Interviewer: What is the target, and where does the binder sit?

Designer: It is an anti-sigma factor antagonist from Micromonosporaceae. The site is a mostly helical surface with a few loop residues, and the binder is an antibody Fv. All the structures here are modeled, so read every effect on binding as a prediction rather than a measurement.

Interviewer: The target sequence is: MTLSITTSTLADGAVEVSPRGEIDVENAYEIREAVATQLSSGSPVRIELNMRHVTFIDSVGISALVAAFQLAGVSGVKLVVTRPSRFAHRQLWVTGLLGLFGNPQPFDEETVTA

The starting antibody, numbered sequentially along each chain, is: VH: QVQLQESGPGLVKPSETLSLTCTVSGFILEYDRLHWVRQAPGKGLEWLGVIFTDGTAFYNTPFTSRLTISVDTSKNQFSLKLSSVTAADTAVYYCARGDPDANTHWGQGTLVTVSS VL: EIVLTQSPDFQSVTPKEKVTITCRASQSVVILLHWYQQKPDQSPKLLIKHASTLVSGIPSRFSGSGSGTDFTLTINSLEAEDAATYYCQQVFSQPYTFGQGTKLEIK

Co-folded model of the target and the binder:
Amino acid sequence: MTLSITTSTLADGAVEVSPRGEIDVENAYEIREAVATQLSSGSPVRIELNMRHVTFIDSVGISALVAAFQLAGVSGVKLVVTRPSRFAHRQLWVTGLLGLFGNPQPFDEETVTA
Amino acid sequence: QVQLQESGPGLVKPSETLSLTCTVSGFILEYDRLHWVRQAPGKGLEWLGVIFTDGTAFYNTPFTSRLTISVDTSKNQFSLKLSSVTAADTAVYYCARGDPDANTHWGQGTLVTVSS
Amino acid sequence: EIVLTQSPDFQSVTPKEKVTITCRASQSVVILLHWYQQKPDQSPKLLIKHASTLVSGIPSRFSGSGSGTDFTLTINSLEAEDAATYYCQQVFSQPYTFGQGTKLEIK
């Protein structure tokens, strides 16, 4: 399918959830379920949603990200976005969600000389 | 300290173009955006559009044919042009800055009257 | 377009009372809803962002709650200075929209 999700535990006890591919109506629920699984199976100090490899996200996908944020918040766990691709960063920017997800900077493999 | 100030003529004739400038004092963030909002006398707030610092703009549906929002980052200025105005366009016009998620800073507003 | 309907349109209130203003969206905006206060001849002022986050510098008597389609602004122990018009705004889907406003006046 168009989305895969990997999970890893970071050195400080945070959990990194890393979707790859396209987030749409057919698979957006998987984001919330991955976060729910981490919350139920442990006590992460925070959840980092690494969006480096997200190539597409629509309004259903955005809603799923917000739902995952709310779910973590019920457990007292902060959920932030990290290393968003330039595309993912733009989607969070235009929807007004950068602040909600920790104001992440875009991850850009190409270096732009300032 | 971020401040916003709207400027432009207070009186515009019907069928002409309303032109306003919003000058921002202070820093413009790399991933910033500016909204235009208006309020007809005695009425509620109406969102007109938003411009992002990369020059991308989005407009409220009734205004897509008449409204242009632009930015000149070298002057820290944002502009609004509304063509073919009528008396229904009489309002106080506000610029507001969304940093980054919500409009925390508003200009004081400028009244524009459309009258012969 | 997402329509926001506020209730009530107008309310005459007594100082120190608890005041509740509602905002109902025609479709889910999740938590992407903000509340503004506007006093006569002044610019709007942001009170609450993302449904429930109190903006720095806003008195703690203001609070917000809700998600999806039903949102509430609450003023605990109203003060005379809170007489104003209050607006909700959704920023989930363009075009962004405001509710029609709720005017509070002091009895």

Each variant is compared with the baseline, the best design so far. What does light-chain I31->A, in CDR-L1, do?

Designer: Predicted binding is greatly reduced. The isoleucine rests against target V66 and Q70, while the alanine variant has no reliable placement to read contacts from. A lone methyl group probably cannot reach far enough to cover that helical surface.

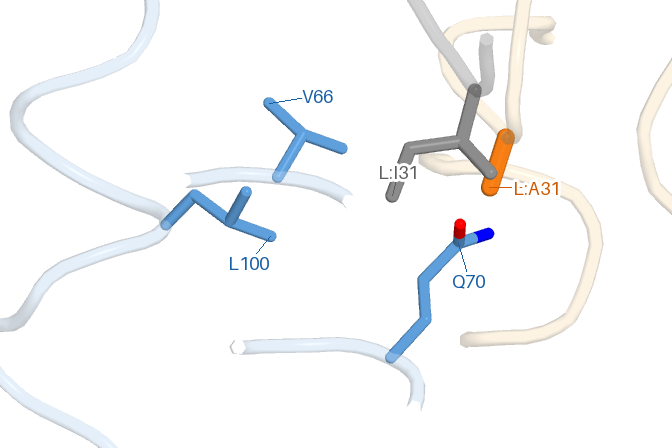
Light-chain I31->A near target V66, Q70 and L100, with the old side chain in gray, the new one in orange and target residues in blue. Each close-up shows one of several predicted models, with close polar atoms joined by dashes; the discussion ignores those that don't recur across predictions.

Interviewer: What about its neighbor, light-chain L32->F?

Designer: It ranks far worse. The leucine makes a hydrophobic contact with target L97, and with phenylalanine the arrangement of the complex becomes uncertain. Both side chains are nonpolar, so I suspect shape: a broad, rigid ring may not fit where leucine does.

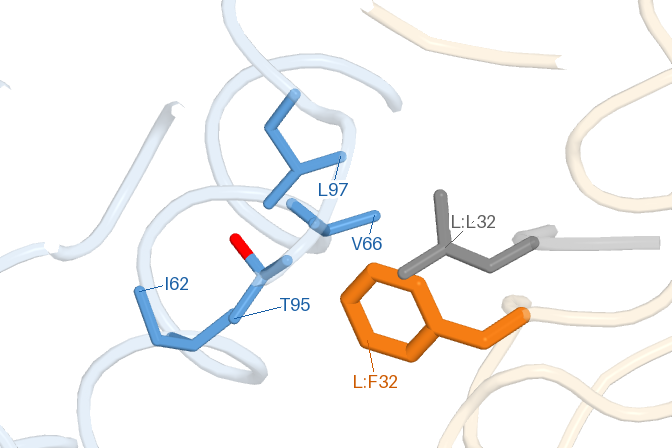
Light-chain L32->F, shown with target I62, V66, T95 and L97.

Interviewer: How does heavy-chain R33->L, in CDR-H1, fare?

Designer: Computed binding goes down. Arginine donates a hydrogen bond to the backbone of target W93, whereas leucine can only lie against W93 and V94. Other contacts shift too: light-chain H50, for example, leaves target L100 and bonds to the backbone of G96. Nonpolar contact seems a poor trade for arginine's polar reach.

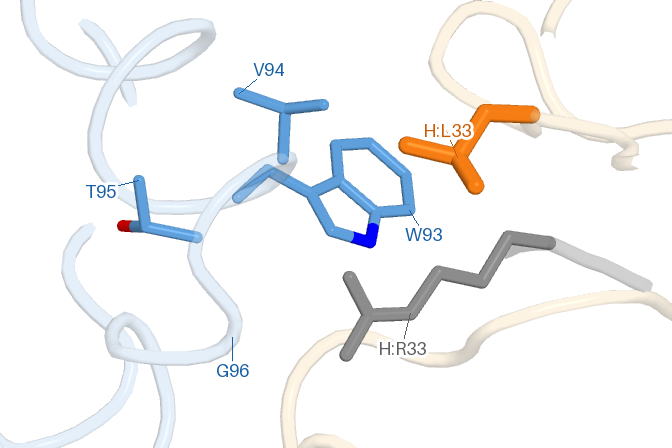
Heavy-chain R33->L beside target W93, V94, T95 and G96.

Interviewer: And heavy-chain Y31->V, in the same loop?

Designer: Computed binding goes down sharply. The tyrosine lies against target H89, W93 and P106, and its backbone hydrogen-bonds to W93. The valine variant cannot be placed with confidence. Valine has the same backbone groups, so the likely loss is the broad aromatic surface, which suits the target's histidine, tryptophan and proline rings.

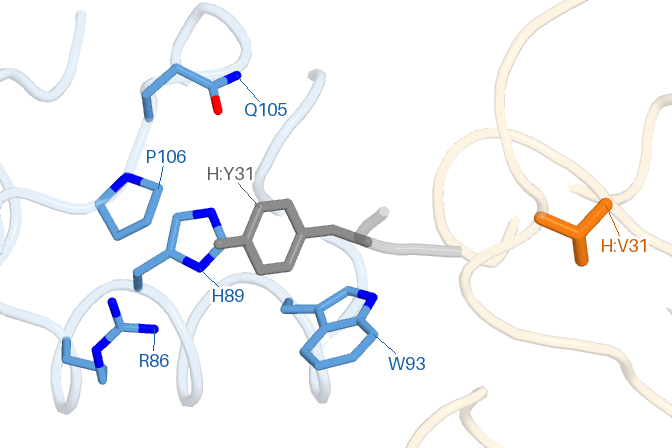
Heavy-chain Y31->V laid onto the baseline's pose, with target R86, H89, W93, Q105 and P106.

Interviewer: In CDR-H2, what happens with heavy-chain D54->F?

Designer: That variant ranks far below the baseline. Aspartate forms a salt bridge with target R90 and also touches W93. The modeled phenylalanine complex is too uncertain to interpret, but an uncharged ring cannot keep the salt bridge. Losing it, perhaps with added crowding, is a plausible cause.

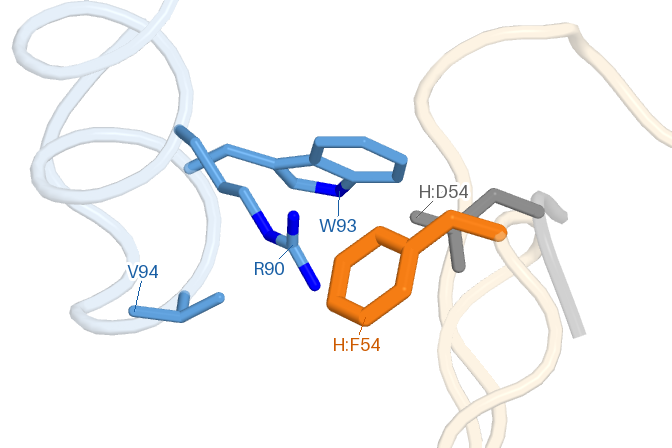
Heavy-chain D54->F with target R90, W93 and V94.

Interviewer: Back in CDR-H1, what about heavy-chain D32->I?

Designer: Predicted binding is much reduced. The aspartate only grazes target W93, and the variant has no dependable pose, so the contacts do not explain a loss this large. Aspartate might help shape the loop that presents heavy-chain Y31 and R33, but that is conjecture.

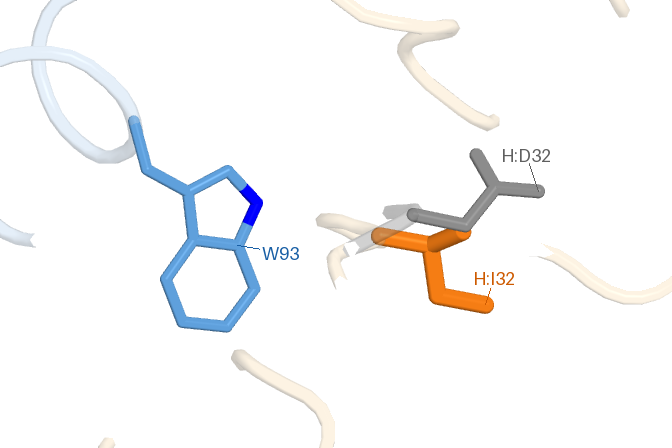
Heavy-chain D32->I next to target W93.

Interviewer: How does light-chain L32->Y compare with the baseline?

Designer: It ranks far worse. Leucine's contact with target L97 gives way to a complex with no trustworthy geometry. Tyrosine and phenylalanine fare alike here, which points toward the shared aromatic bulk more than tyrosine's hydroxyl.

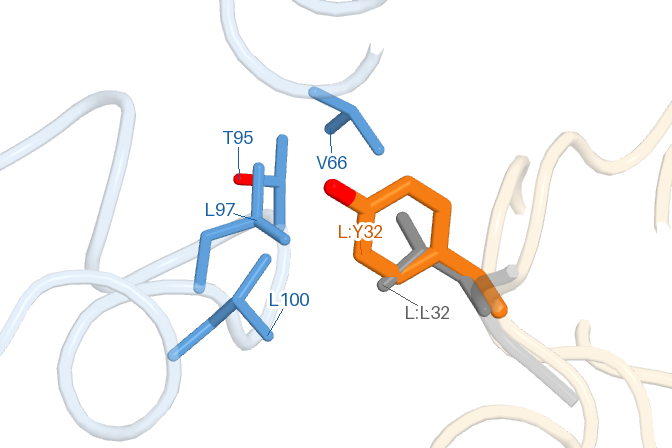
Light-chain L32->Y superimposed on the baseline's pose, with target V66, T95, L97 and L100.

Interviewer: And light-chain I31->T?

Designer: Computed binding goes down steeply. The variant's placement is unsure, so I cannot say what replaces isoleucine's contacts with target V66 and Q70. Threonine branches like isoleucine but is shorter and more polar. Together with alanine, it suggests that this position needs a sizable nonpolar surface, and that branching alone is not enough.

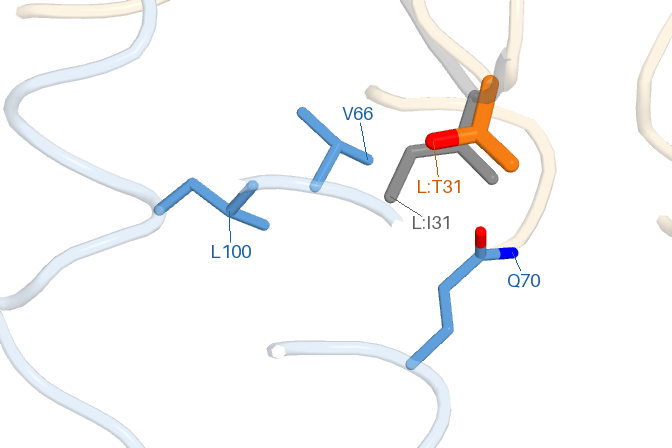
Light-chain I31->T overlaid on the baseline's pose, near target V66, Q70 and L100.

Interviewer: What does heavy-chain G98->E, in CDR-H3, do?

Designer: Predicted binding is greatly improved, and this variant becomes the baseline. Glycine has no consistent contact with the target, and glutamate only brushes target G96, so direct contact explains little.

More changes around it. Heavy-chain R33 gains a hydrogen bond to the backbone of target V94 and settles against G96, while heavy-chain Y31 exchanges target P106 for L98. Heavy-chain D101 stops packing against target G99, and light-chain I31 leaves target V66. Replacing a flexible glycine may steady the loop, or the negative charge may help orient heavy-chain R33, but this variant cannot separate those ideas.

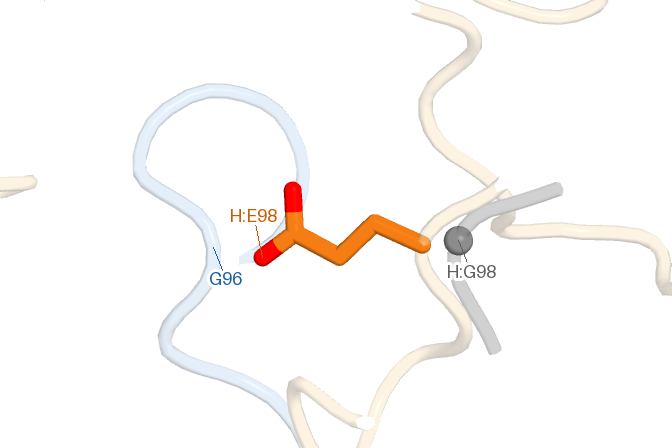
Heavy-chain G98->E with target G96.

Interviewer: What about heavy-chain F52->L, in CDR-H2?

Designer: Computed binding goes up, so the substitution joins heavy-chain E98 in the baseline. Leucine touches target W93 and V94, just as phenylalanine does, and heavy-chain F58 now reaches V94 as well. My inference is that the smaller side chain keeps the hydrophobic patch covered while making room for that nearby ring.

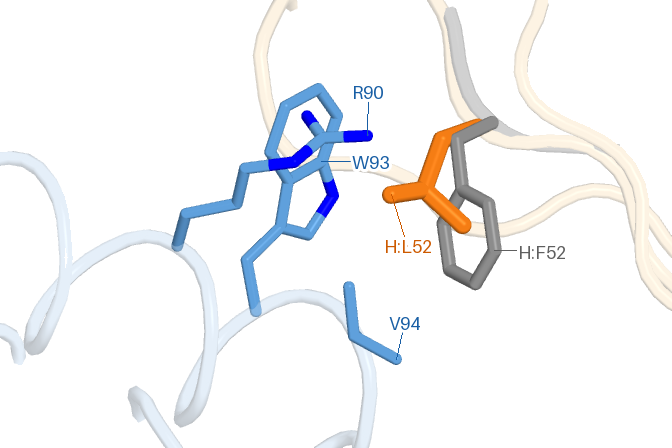
Heavy-chain F52->L alongside target R90, W93 and V94.

Interviewer: How does heavy-chain D101->S, in CDR-H3, turn out?

Designer: It ranks worse, and the aspartate stays. In the starting design D101 bonds to the target backbone at G99 and L100, but in the present baseline its partner is target N103. Serine loses that hydrogen bond and scarcely meets target G99. Heavy-chain Y31 also slips from target L98 back to P106. Serine can form hydrogen bonds, but it may be too short to make this one.

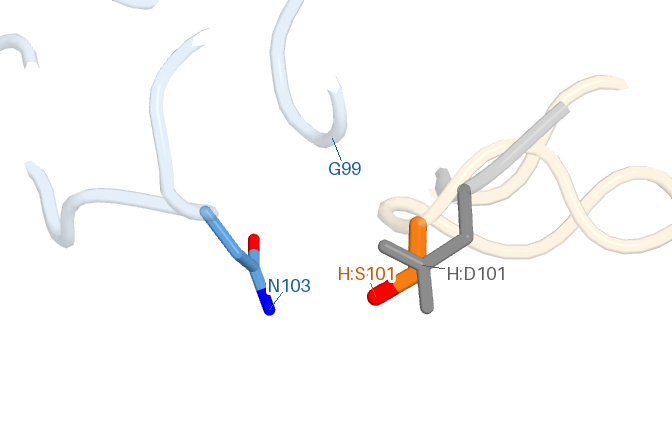
Heavy-chain D101->S near target G99 and N103.

Interviewer: And heavy-chain R33->T?

Designer: Predicted binding is strongly reduced. In this baseline, arginine lies along target W93 and G96 and bonds to the backbone of V94. Threonine keeps only a faint touch on W93. The light-chain contacts shift too, with V30 moving from target Q70 to S63, I31 moving from target F69 to V66, and L32 losing target V66. A short side chain probably cannot span the gap, and without that anchor the Fv may sit differently.

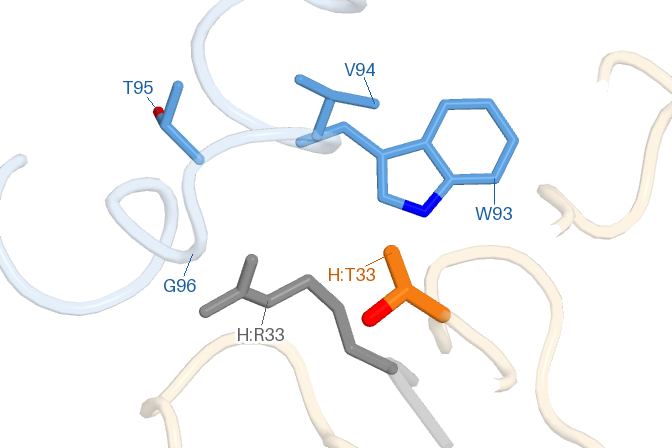
Heavy-chain R33->T, shown with target W93, V94, T95 and G96.

Interviewer: In CDR-L3, what comes of light-chain F92->L?

Designer: Predicted binding is essentially unchanged, and the baseline keeps phenylalanine. The ring sits against target S63, which leucine hardly reaches. That contact with a small polar residue appears to contribute little.

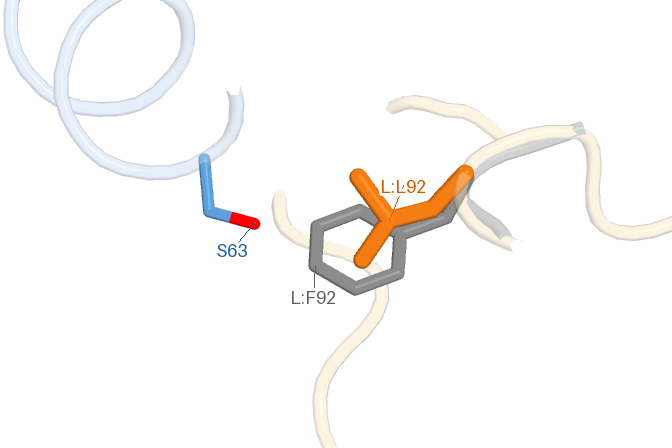
Light-chain F92->L beside target S63.

Interviewer: What about heavy-chain L29->E, in CDR-H1?

Designer: It ranks about the same and is not carried forward. Neither leucine nor glutamate makes a lasting contact with the target, which probably explains why such a large change in chemistry is tolerated.

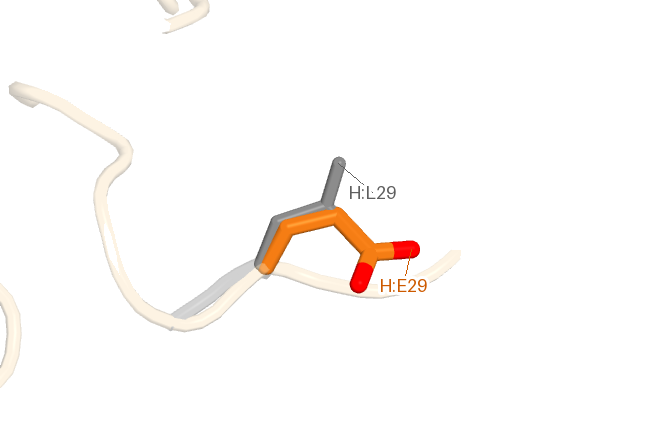
Heavy-chain L29->E, with no target residue close enough to be drawn.

Interviewer: How does light-chain V30->F, in CDR-L1, fare?

Designer: Computed binding stays about level, so valine remains. Valine contacts target V66 and Q70, while phenylalanine contacts V66 and A67. There seems to be room for a ring here, unlike at light-chain position 32, but it trades one patch of the helix for another with no evident gain.

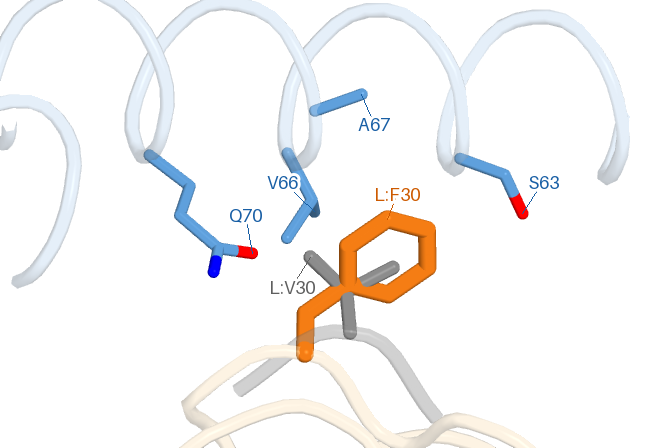
Light-chain V30->F with target S63, V66, A67 and Q70.

Interviewer: What happens with heavy-chain R33->K?

Designer: Predicted binding is reduced, and arginine stays. Lysine preserves the positive charge, the contact with target W93 and the hydrogen bond to the V94 backbone. However, it loses the contact with target G96, and light-chain V30 loses target Q70. Since leucine and threonine also rank below their baselines, I infer that the position favors arginine's combination of length and a flat, hydrogen-bonding guanidinium group.

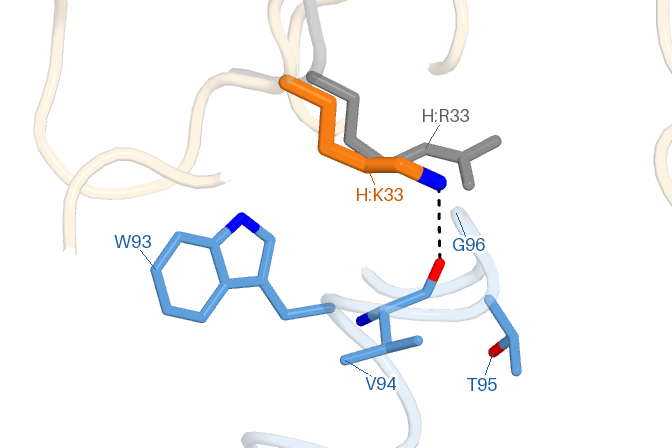
Heavy-chain R33->K near target W93, V94, T95 and G96.

Interviewer: Which design ranks best overall?

Designer: The one carrying heavy-chain G98->E and F52->L. It ranks far better than the start, and its interface is predicted with confidence. Its sequence is: VH: QVQLQESGPGLVKPSETLSLTCTVSGFILEYDRLHWVRQAPGKGLEWLGVILTDGTAFYNTPFTSRLTISVDTSKNQFSLKLSSVTAADTAVYYCAREDPDANTHWGQGTLVTVSS VL: EIVLTQSPDFQSVTPKEKVTITCRASQSVVILLHWYQQKPDQSPKLLIKHASTLVSGIPSRFSGSGSGTDFTLTINSLEAEDAATYYCQQVFSQPYTFGQGTKLEIK

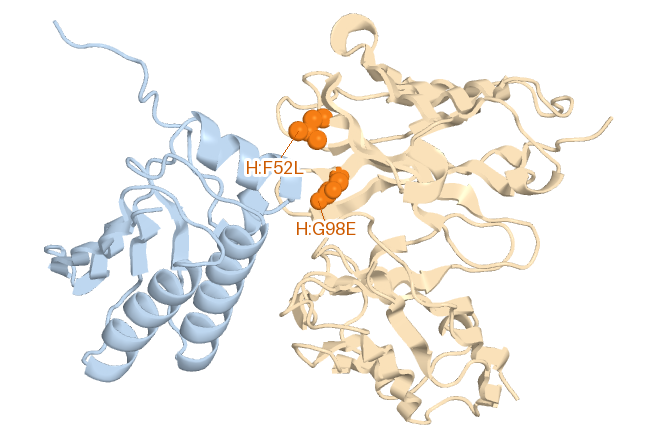
The whole final complex, with the target in pale blue, the binder in pale orange and the side chains changed by heavy-chain G98->E and F52->L as orange spheres.

Interviewer: So what does this target want from a binder?

Designer: The predictions favor a heavy chain gathered around target W93 and V94. That means an aromatic Y31 against target H89, W93 and L98, an arginine at 33 reaching the target backbone, and an acidic D54 paired with target R90, which heavy-chain T56 also hydrogen-bonds. At heavy-chain position 52, leucine is preferred to phenylalanine, and at 101, aspartate reaches target N103 where serine does not. Heavy-chain E98 and D32 are favored despite little side-chain contact, possibly because they organize the loops.

On the light chain, the predictions favor medium-sized aliphatic residues, with I31 against target F69 and Q70, and L32 against target V66 and L97. Light-chain positions 30 and 92 and heavy-chain position 29 look more forgiving, though each is judged on a single substitution.

The predictions argue against shrinking light-chain I31 or heavy-chain Y31, putting an aromatic ring at light-chain position 32, replacing heavy-chain R33 even with lysine, and giving up the aspartates at heavy-chain positions 32, 54 and 101.